A tyrosine on one of the target's helices sits in the middle of this binding site, with nonpolar side chains on one side of it and charged ones farther along the surface. The target is a DUF5071 domain-containing protein from Flavobacterium columnare, possibly a single domain of it, and the binder is a nanobody.

Target sequence: MNKSNLIPKNKEDVEFIKELELQSIEKVKEVIEELLEWMQDGNWPQASLIANYLKPHLNYFEKEIINVLNTNDDMWKYWIMKSLVLNSNEMPSKKILDKISQICYNPTQDEKESEVDIVAYEILNKYTSLPRSSKSEP

Starting nanobody: QVQLVESGGGLVQPGGSLRLSCVASGFTSDRDVMNWFRQAPGKEREFVAGVLSGGGFTYYADSVKGRFTVSRDDAKNTVYLQMNSLKPEDTGVYYCKRYDFLTREDLWGQGTQVTVSS

Predicted starting complex, target first:
Amino acid sequence: MNKSNLIPKNKEDVEFIKELELQSIEKVKEVIEELLEWMQDGNWPQASLIANYLKPHLNYFEKEIINVLNTNDDMWKYWIMKSLVLNSNEMPSKKILDKISQICYNPTQDEKESEVDIVAYEILNKYTSLPRSSKSEP
Amino acid sequence: QVQLVESGGGLVQPGGSLRLSCVASGFTSDRDVMNWFRQAPGKEREFVAGVLSGGGFTYYADSVKGRFTVSRDDAKNTVYLQMNSLKPEDTGVYYCKRYDFLTREDLWGQGTQVTVSS
């Protein structure tokens, strides 16, 4: 498997997805970080293609997601959270949810300005069920 | 204007309990988080616990997990911090903070002193 064919060659390359989609997630482990780097701007067509391939496997690359969330690149954090975590139908792992909670409960000023805290709130609201009438239930 | 007023602090022996309250005036919220922070003398203010609007989602600092419980009563615009098994290192001024996700504004209370000493 030629790993360079699994990653966009430039901003005009959308053909890489044809080879990527043939691979199991286990076989592309070494390129996941590079794929996530192409999601730094969700307006790029590559970002949407990569998100669709990756999001059924969210918890398989938990470490790489948390590495992004630990950076100071708030636009990258925004798009990873919005495109992979919020839009996933898979329950995010405890480690992912713990990091999302840190952002939601105590965001940095930059995270607030980039609306990363709002996406964190939306993720928690989606994946942690609100108890029905939690204050009034025995 | 929106104001936060904490109460319930005091002097307590190690192992004891206190219940803090924070009453918020002048708002009804459905997109906020209510947090407790504390500050010991000579130290930075640190996060303790928080609860999202609706009261079902909570988050705790590791140092207080299992001992403290945060809750809110949105009908009374009040957030509570039940503190059990108190230790001397829990001593400090406890601040209530509200963050509104729509306006992106922080609001702080003036704090209530908690002292854990034998």

All structures and outcomes here are computed, by predicting each complex and scoring its interface, and none is measured. Residues are numbered sequentially along each chain, without an antibody numbering scheme.

The central tyrosine is the target's Tyr105. In the starting model, the nanobody surrounds it with Val33 and Asn35 from CDR1, Phe47 from the framework, and Leu52, Phe57 and Tyr59 from CDR2. CDR3 reaches the target's Tyr121 and the charged Lys112, Glu115 and Asp117. Each mutant is compared with the parent sequence, meaning the best design up to that point.

## Mutant 1: L52F

L52F, in CDR2, comes out behind in the prediction. The nanobody's Leu52 nestles among the target's Tyr105, Tyr121 and Leu124, whereas the phenylalanine version yields no reliable model of the complex. Both side chains are hydrophobic, so the likely difficulty is shape: a broad, rigid ring may not fit where a branched leucine does. Leu52 stays.

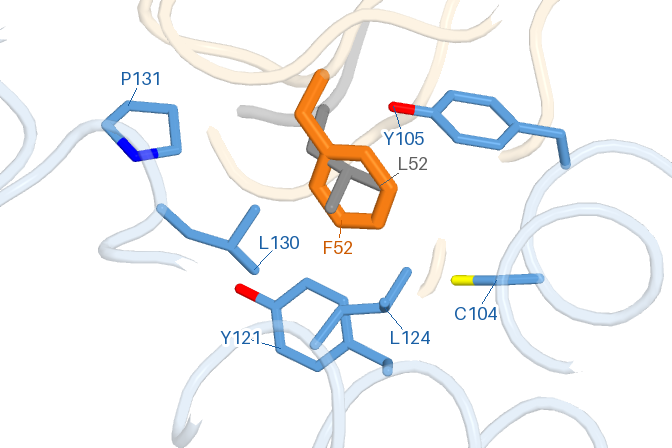
L52F near the target's Tyr105, Tyr121 and Leu124, with the old side chain in gray, the new one in orange and target residues in blue. In every panel, a dashed line is a polar contact in that particular model; the text counts only contacts that most of the models share.

## Mutant 2: D32T

The CDR1 mutation D32T is predicted to bind more tightly. Neither aspartate nor threonine makes a lasting contact with the target. The only new feature is that the nanobody's Lys97 lies near the target's Lys112, a pairing of like charges, so the contacts do not explain the gain. Thr32 joins the parent sequence.

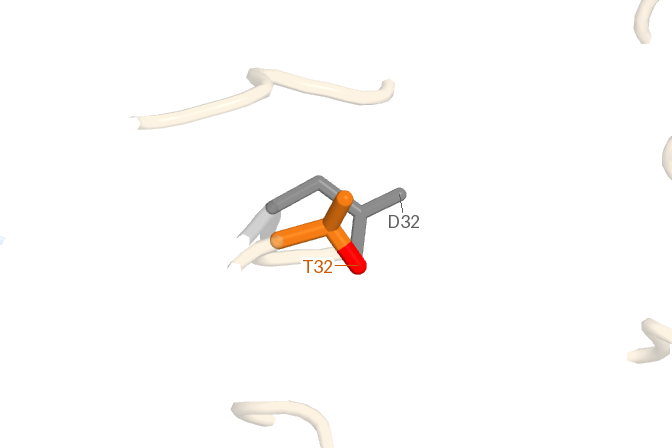
D32T, with no target residue close enough to be drawn.

## Mutant 3: Y99R

Y99R, in CDR3, is superior by the score. The nanobody's Tyr99 rests against the target's Lys112 and hydrogen-bonds to Asp117. Arginine turns that hydrogen bond into a salt bridge, although it also brings positive charge close to Lys112. Elsewhere, the nanobody's Arg104 settles against the target's Glu115. The attraction to Asp117 plausibly outweighs the nearby repulsion, and Arg99 is carried forward.

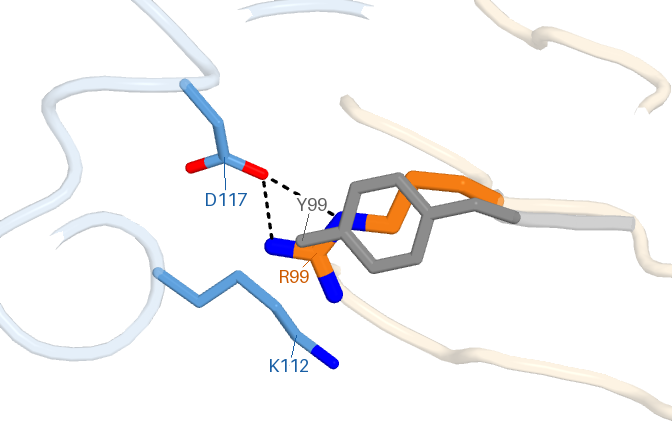
Y99R beside the target's Lys112 and Asp117.

## Mutant 4: G56V

With G56V in CDR2, the score is essentially unchanged. Neither glycine nor valine engages the target consistently, so the added hydrophobic surface has no steady partner. The nanobody's Arg99 now lies against the target's Lys112 with their charges no longer close, but this brings no evident benefit. The parent sequence keeps Gly56.

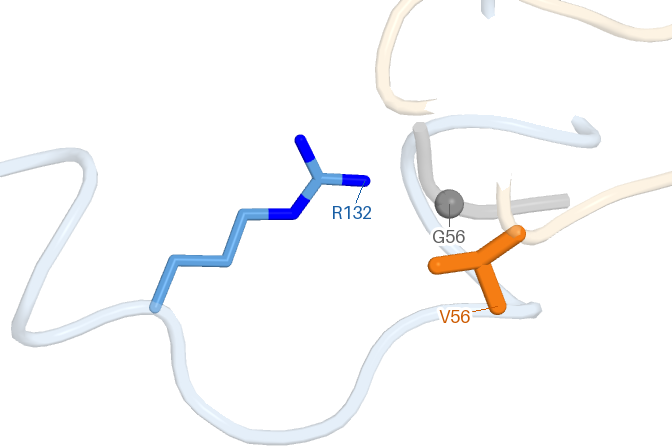
G56V, shown with the target's Arg132.

## Mutant 5: G50Y, Y59Q and R104A

Combining G50Y and Y59Q in CDR2 with R104A in CDR3 is expected to reduce affinity sharply. In the parent sequence, Gly50 only grazes the target's Tyr105, Tyr59 covers Ser101, Gln102 and Tyr105, and Arg104 lies along Glu115 and Ile118, forming a salt bridge with the glutamate.

The mutant cannot be placed on the target with confidence. Crowding at position 50, loss of the ring at 59 and loss of the charge at 104 are all plausible causes, and this mutant cannot separate them. None of the mutations is kept.

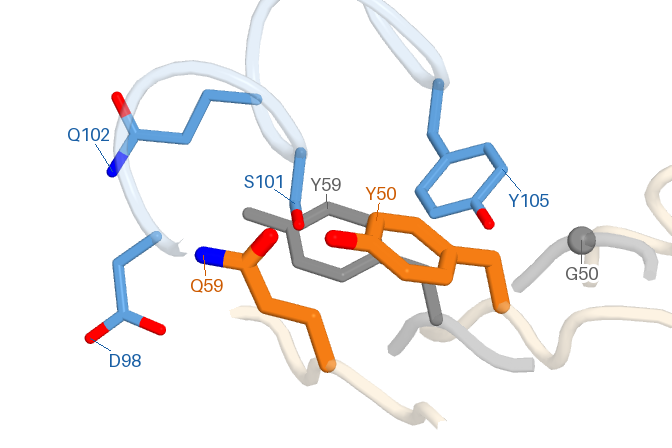
Y59Q and G50Y near the target's Asp98, Ser101, Gln102 and Tyr105.

## Mutant 6: F101M

F101M, in CDR3, scores about level with the parent sequence. The nanobody's Phe101 packs against the target's Cys104, Asp117, Ile118 and Tyr121, and methionine retains all of these except Cys104. Meanwhile, the nanobody's Arg31 loses touch with Tyr121 and its Arg99 leans on Lys112. A flexible hydrophobic chain can apparently do much of the ring's job here, but with nothing gained, Phe101 remains.

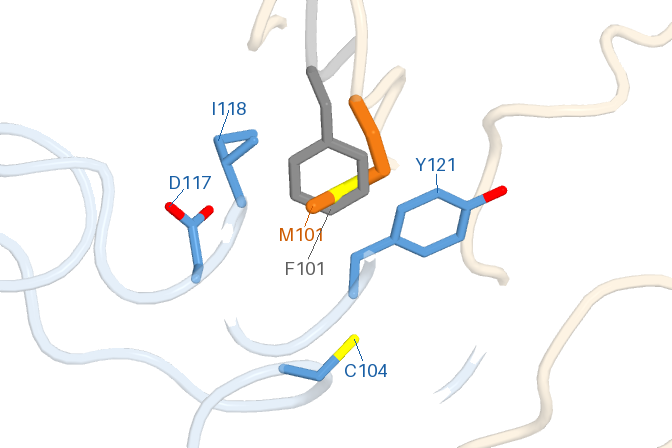
F101M among the target's Cys104, Asp117, Ile118 and Tyr121.

## Mutant 7: S53D, G56I and F101P

The mutant carrying S53D and G56I in CDR2 and F101P in CDR3 falls far behind in the prediction, and no dependable pose emerges. The nanobody's Ser53 and Gly56 have no regular partners to lose, while Phe101 fills the patch between the target's Cys104 and Tyr121. Proline is a natural suspect, because it is much smaller and constrains the backbone, but the other mutations may contribute too. All three are dropped.

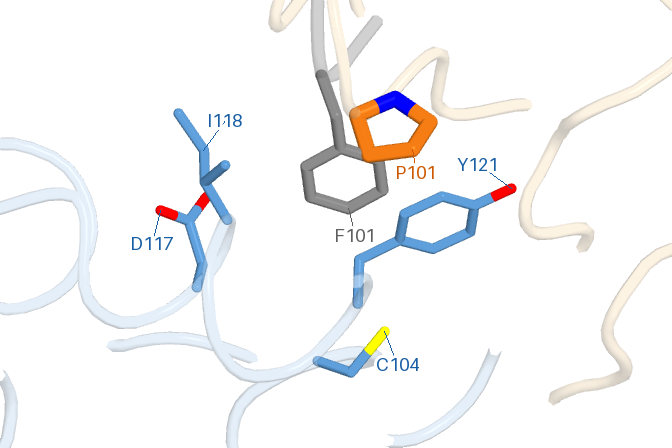
F101P with the target's Cys104, Asp117, Ile118 and Tyr121.

## Mutant 8: S53F

S53F, in CDR2, makes no appreciable difference to the score. Like the serine it replaces, the phenylalanine finds no stable contact. The nanobody shifts on the target, and its Arg31 comes away from the target's Tyr121. A large hydrophobic group seems to offer little when it has nothing to bury itself against, and Ser53 is retained.

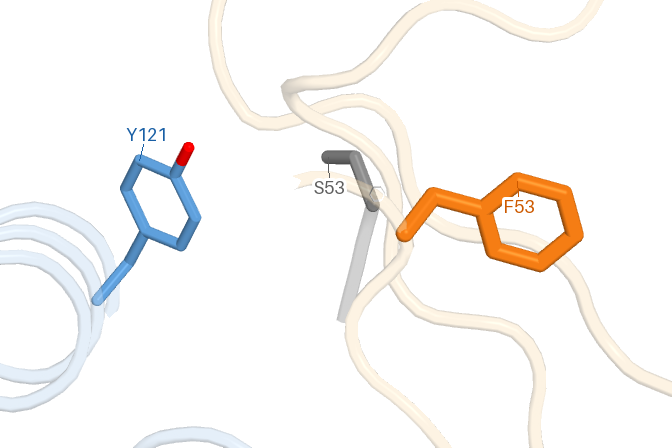
S53F, shown with the target's Tyr121.

## Mutant 9: L52D

L52D is predicted to bind much more weakly. In place of a leucine tucked against the target's Tyr105, Tyr121 and Leu124, CDR2 now presents a carboxylate, and the complex is no longer modelled convincingly. Burying a charge among these side chains would mean stripping away its water with no opposite charge to compensate. Together with L52F, this suggests that position 52 is sensitive to both polarity and shape. The leucine stays.

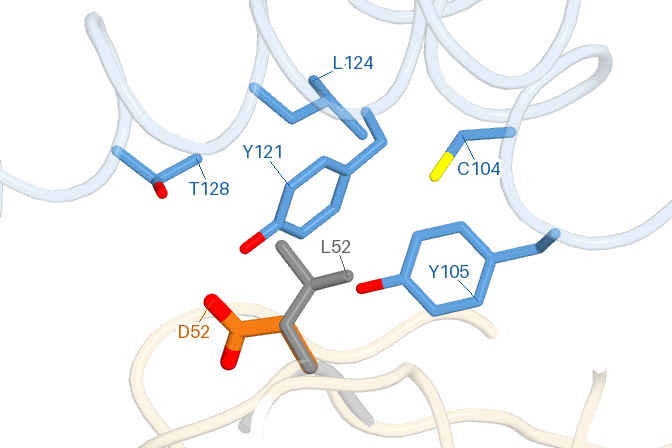
L52D laid onto the parent sequence's pose, near the target's Tyr105, Tyr121 and Leu124.

## Mutant 10: R31N, G54A and R104K

R31N in CDR1, G54A in CDR2 and R104K in CDR3 are together expected to enhance affinity. Where the nanobody's Arg31 simply leans on the target's Tyr121, Asn31 forms a hydrogen bond to it. Ala54, like the glycine, has no consistent partner. Lys104 preserves the arginine's salt bridge to the target's Glu115 and its packing on Glu115 and Ile118.

The pose also shifts, bringing the framework's Phe37 onto the target's Asn106 and the nanobody's Arg99 against Lys112. The new hydrogen bond and extra packing could both help, but no single mutation can be credited. All three enter the parent sequence.

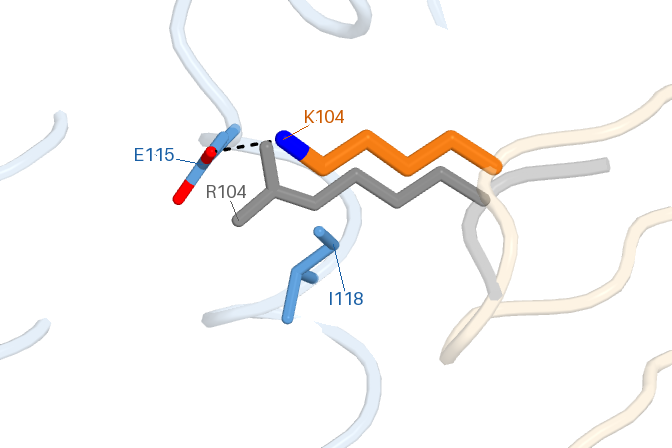
R104K beside the target's Glu115 and Ile118.

## Mutant 11: L52Y, F57Y and D106E

The combination of L52Y and F57Y in CDR2 with D106E in CDR3 is inferior by the score. The pose moves, and Tyr52 trades the leucine's packing on the target's Tyr105 for a backbone hydrogen bond. It still touches Tyr121 and Leu124, reaches Ser129 and hydrogen-bonds to Asn125.

Tyr57 keeps the phenylalanine's backbone hydrogen bond to Tyr105 and its contact with Thr128. However, it stops packing on Tyr105 and Leu124 and turns toward the target's Leu97, Asp98 and Ser101, making hydrogen bonds to Lys94 and Asp98. Glu106 maintains the salt bridge to the target's Lys112.

Further contacts appear from the nanobody's Val33, Asn35 and Lys97, yet a longer list of contacts need not mean a better interface. They may fail to repay the lost CDR2 packing around Tyr105. The parent sequence is unchanged.

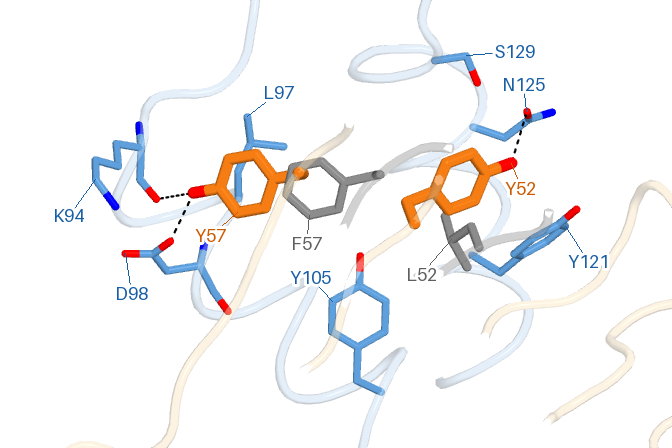
F57Y and L52Y with the target's Lys94, Asp98, Tyr105, Tyr121 and Asn125.

## Mutant 12: N31R, R99Y and D106E

Restoring two starting residues with N31R and R99Y, along with D106E, leaves the design far behind in the prediction. In CDR1, Arg31 packs on the target's Tyr121 without the asparagine's hydrogen bond. In CDR3, Tyr99 offers Asp117 a hydrogen bond in place of a salt bridge and no longer rests on Lys112. Glu106 still pairs with Lys112, while the nanobody's Lys104 leaves the target's Ile118.

The result agrees with the earlier gain from Y99R, though the loss cannot be divided among the mutations. None is adopted.

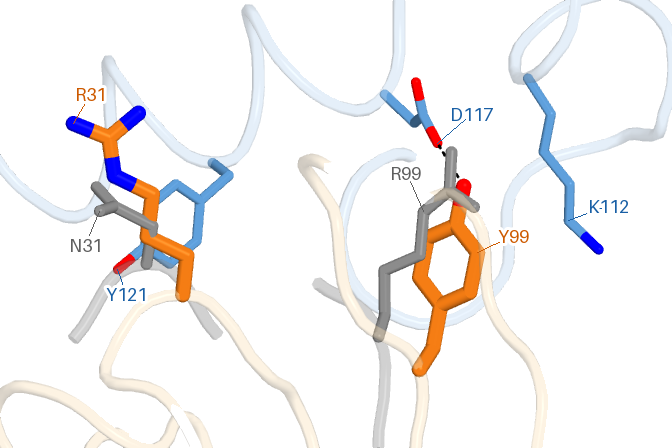
R99Y and N31R near the target's Lys112, Asp117 and Tyr121.

## Mutant 13: Y59R

Y59R, in CDR2, is far inferior by the score. In the current parent sequence, the nanobody's Tyr59 lies across the target's Asp98, Ser101, Gln102 and Tyr105 and hydrogen-bonds to Asp98. Arginine could in principle pair with that aspartate, but the prediction finds no trustworthy pose. The flat ring probably provides a fit along the helix that a flexible, charged chain cannot. Tyr59 is kept.

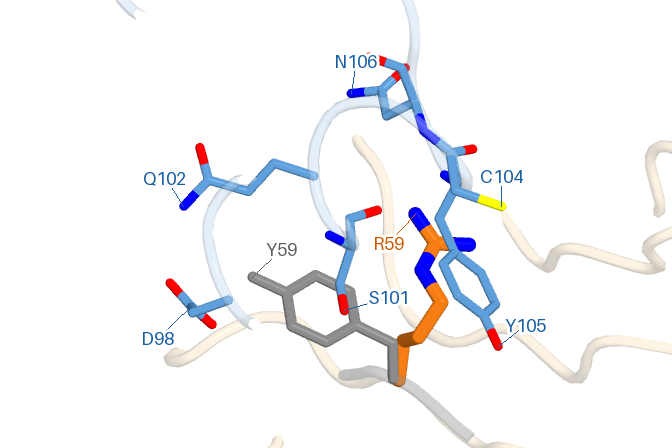
Y59R laid onto the parent sequence's pose, near the target's Asp98, Ser101, Gln102 and Tyr105.

## Mutant 14: N35Y

A large drop in affinity is predicted for N35Y in CDR1. The nanobody's Asn35 hydrogen-bonds to the backbone of the target's Tyr105, and tyrosine replaces that bond with packing. Although the nanobody's Val33 gains contact with Tyr121, Asn31 loses its hydrogen bond to that residue, Phe37 leaves the target's Asn106 and Arg99 stops packing on Lys112. The larger ring seems to disturb the seating of the whole interface, so Asn35 stays.

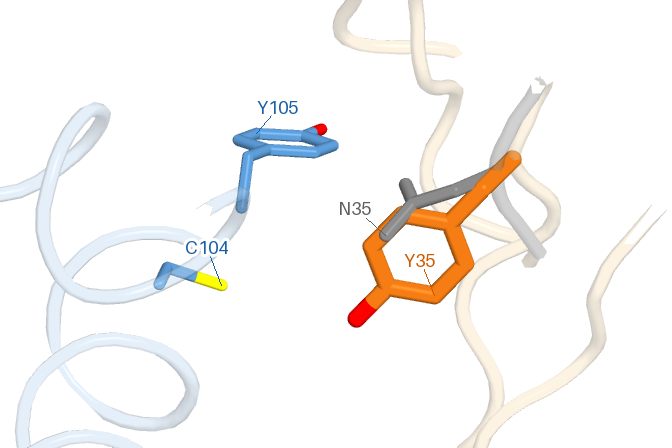
N35Y beside the target's Cys104 and Tyr105.

## Mutant 15: G56I

G56I, in CDR2, is predicted to bind more weakly. The nanobody's Gly56 only brushes the target's Leu130, and isoleucine packs against it, so the contacts alone do not account for the loss. Valine was neutral here in an earlier parent sequence, which argues against a strict need for glycine. The greater bulk or the shifted pose may matter. Gly56 is retained.

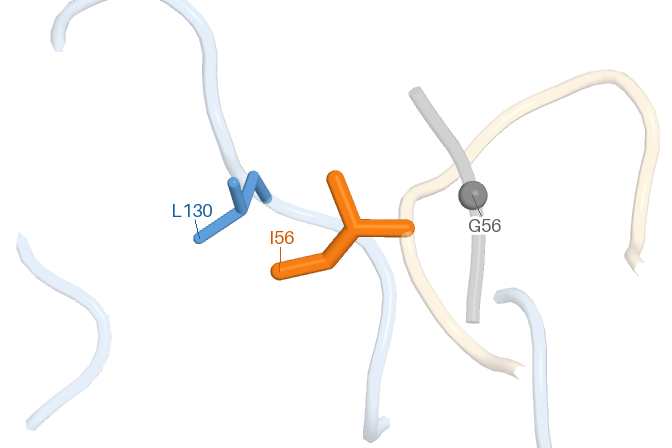
G56I next to the target's Leu130.

## Mutant 16: G55Q, Y59G and F101W

G55Q and Y59G in CDR2, with F101W in CDR3, come out far behind in the prediction. Position 55 merely exchanges a glancing contact with the target's Leu130 for one with Thr128. Gly59 gives up the tyrosine's packing along the helix and its hydrogen bond to Asp98, and hardly reaches Tyr105. Trp101 holds the target's Asp117, Ile118 and Tyr121 but loses Cys104.

The pose shifts, and the nanobody's Leu52 comes off Tyr105. Removal of Tyr59 is a likely contributor, given the result for Y59R, though it is not isolated here. These mutations are discarded.

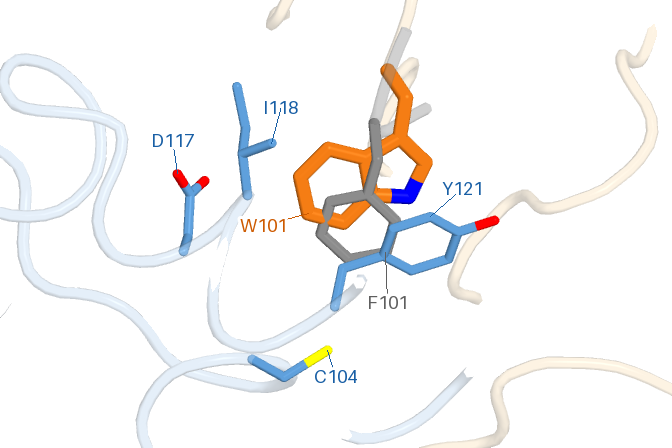
F101W among the target's Cys104, Asp117, Ile118 and Tyr121.

## What the predictions favor

The best design is mutant 10, which carries R31N, D32T, G54A, Y99R and R104K relative to the start. It is far superior to the starting nanobody by the score, and its interface is modelled with confidence.

Final nanobody: QVQLVESGGGLVQPGGSLRLSCVASGFTSDNTVMNWFRQAPGKEREFVAGVLSAGGFTYYADSVKGRFTVSRDDAKNTVYLQMNSLKPEDTGVYYCKRRDFLTKEDLWGQGTQVTVSS

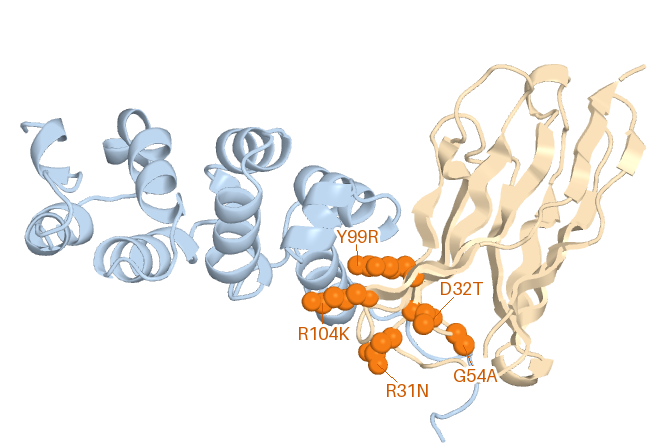
The whole final complex, with the target in pale blue, the nanobody in pale orange and the side chains that differ from the start as orange spheres.

The predictions favor a binder that encloses the target's Tyr105. On the nanobody, that means a small hydrogen-bonding asparagine at 35, a medium-sized aliphatic leucine at 52 and a tyrosine at 59 lying along the helix, supported by Val33, Phe47 and Phe57. Position 101 suits a hydrophobic side chain facing the target's Ile118 and Tyr121, with phenylalanine and methionine scoring alike.

At the charged edge, the favored pattern is the nanobody's Arg99 against the target's Asp117, a positive residue at 104 against Glu115, and Asp106 against Lys112. Of these, only Arg99 is supported by a single mutation. Asn31, Ala54 and Lys104 are favored as a group, and Thr32 helps for reasons the contacts do not reveal.

The changes to avoid are a ring or a negative charge at 52, a bulky ring at 35 and removal of the tyrosine at 59. Adding hydrophobic bulk at 53 or 56, on the rim of the interface, brings no predicted gain and, with isoleucine at 56, a predicted loss.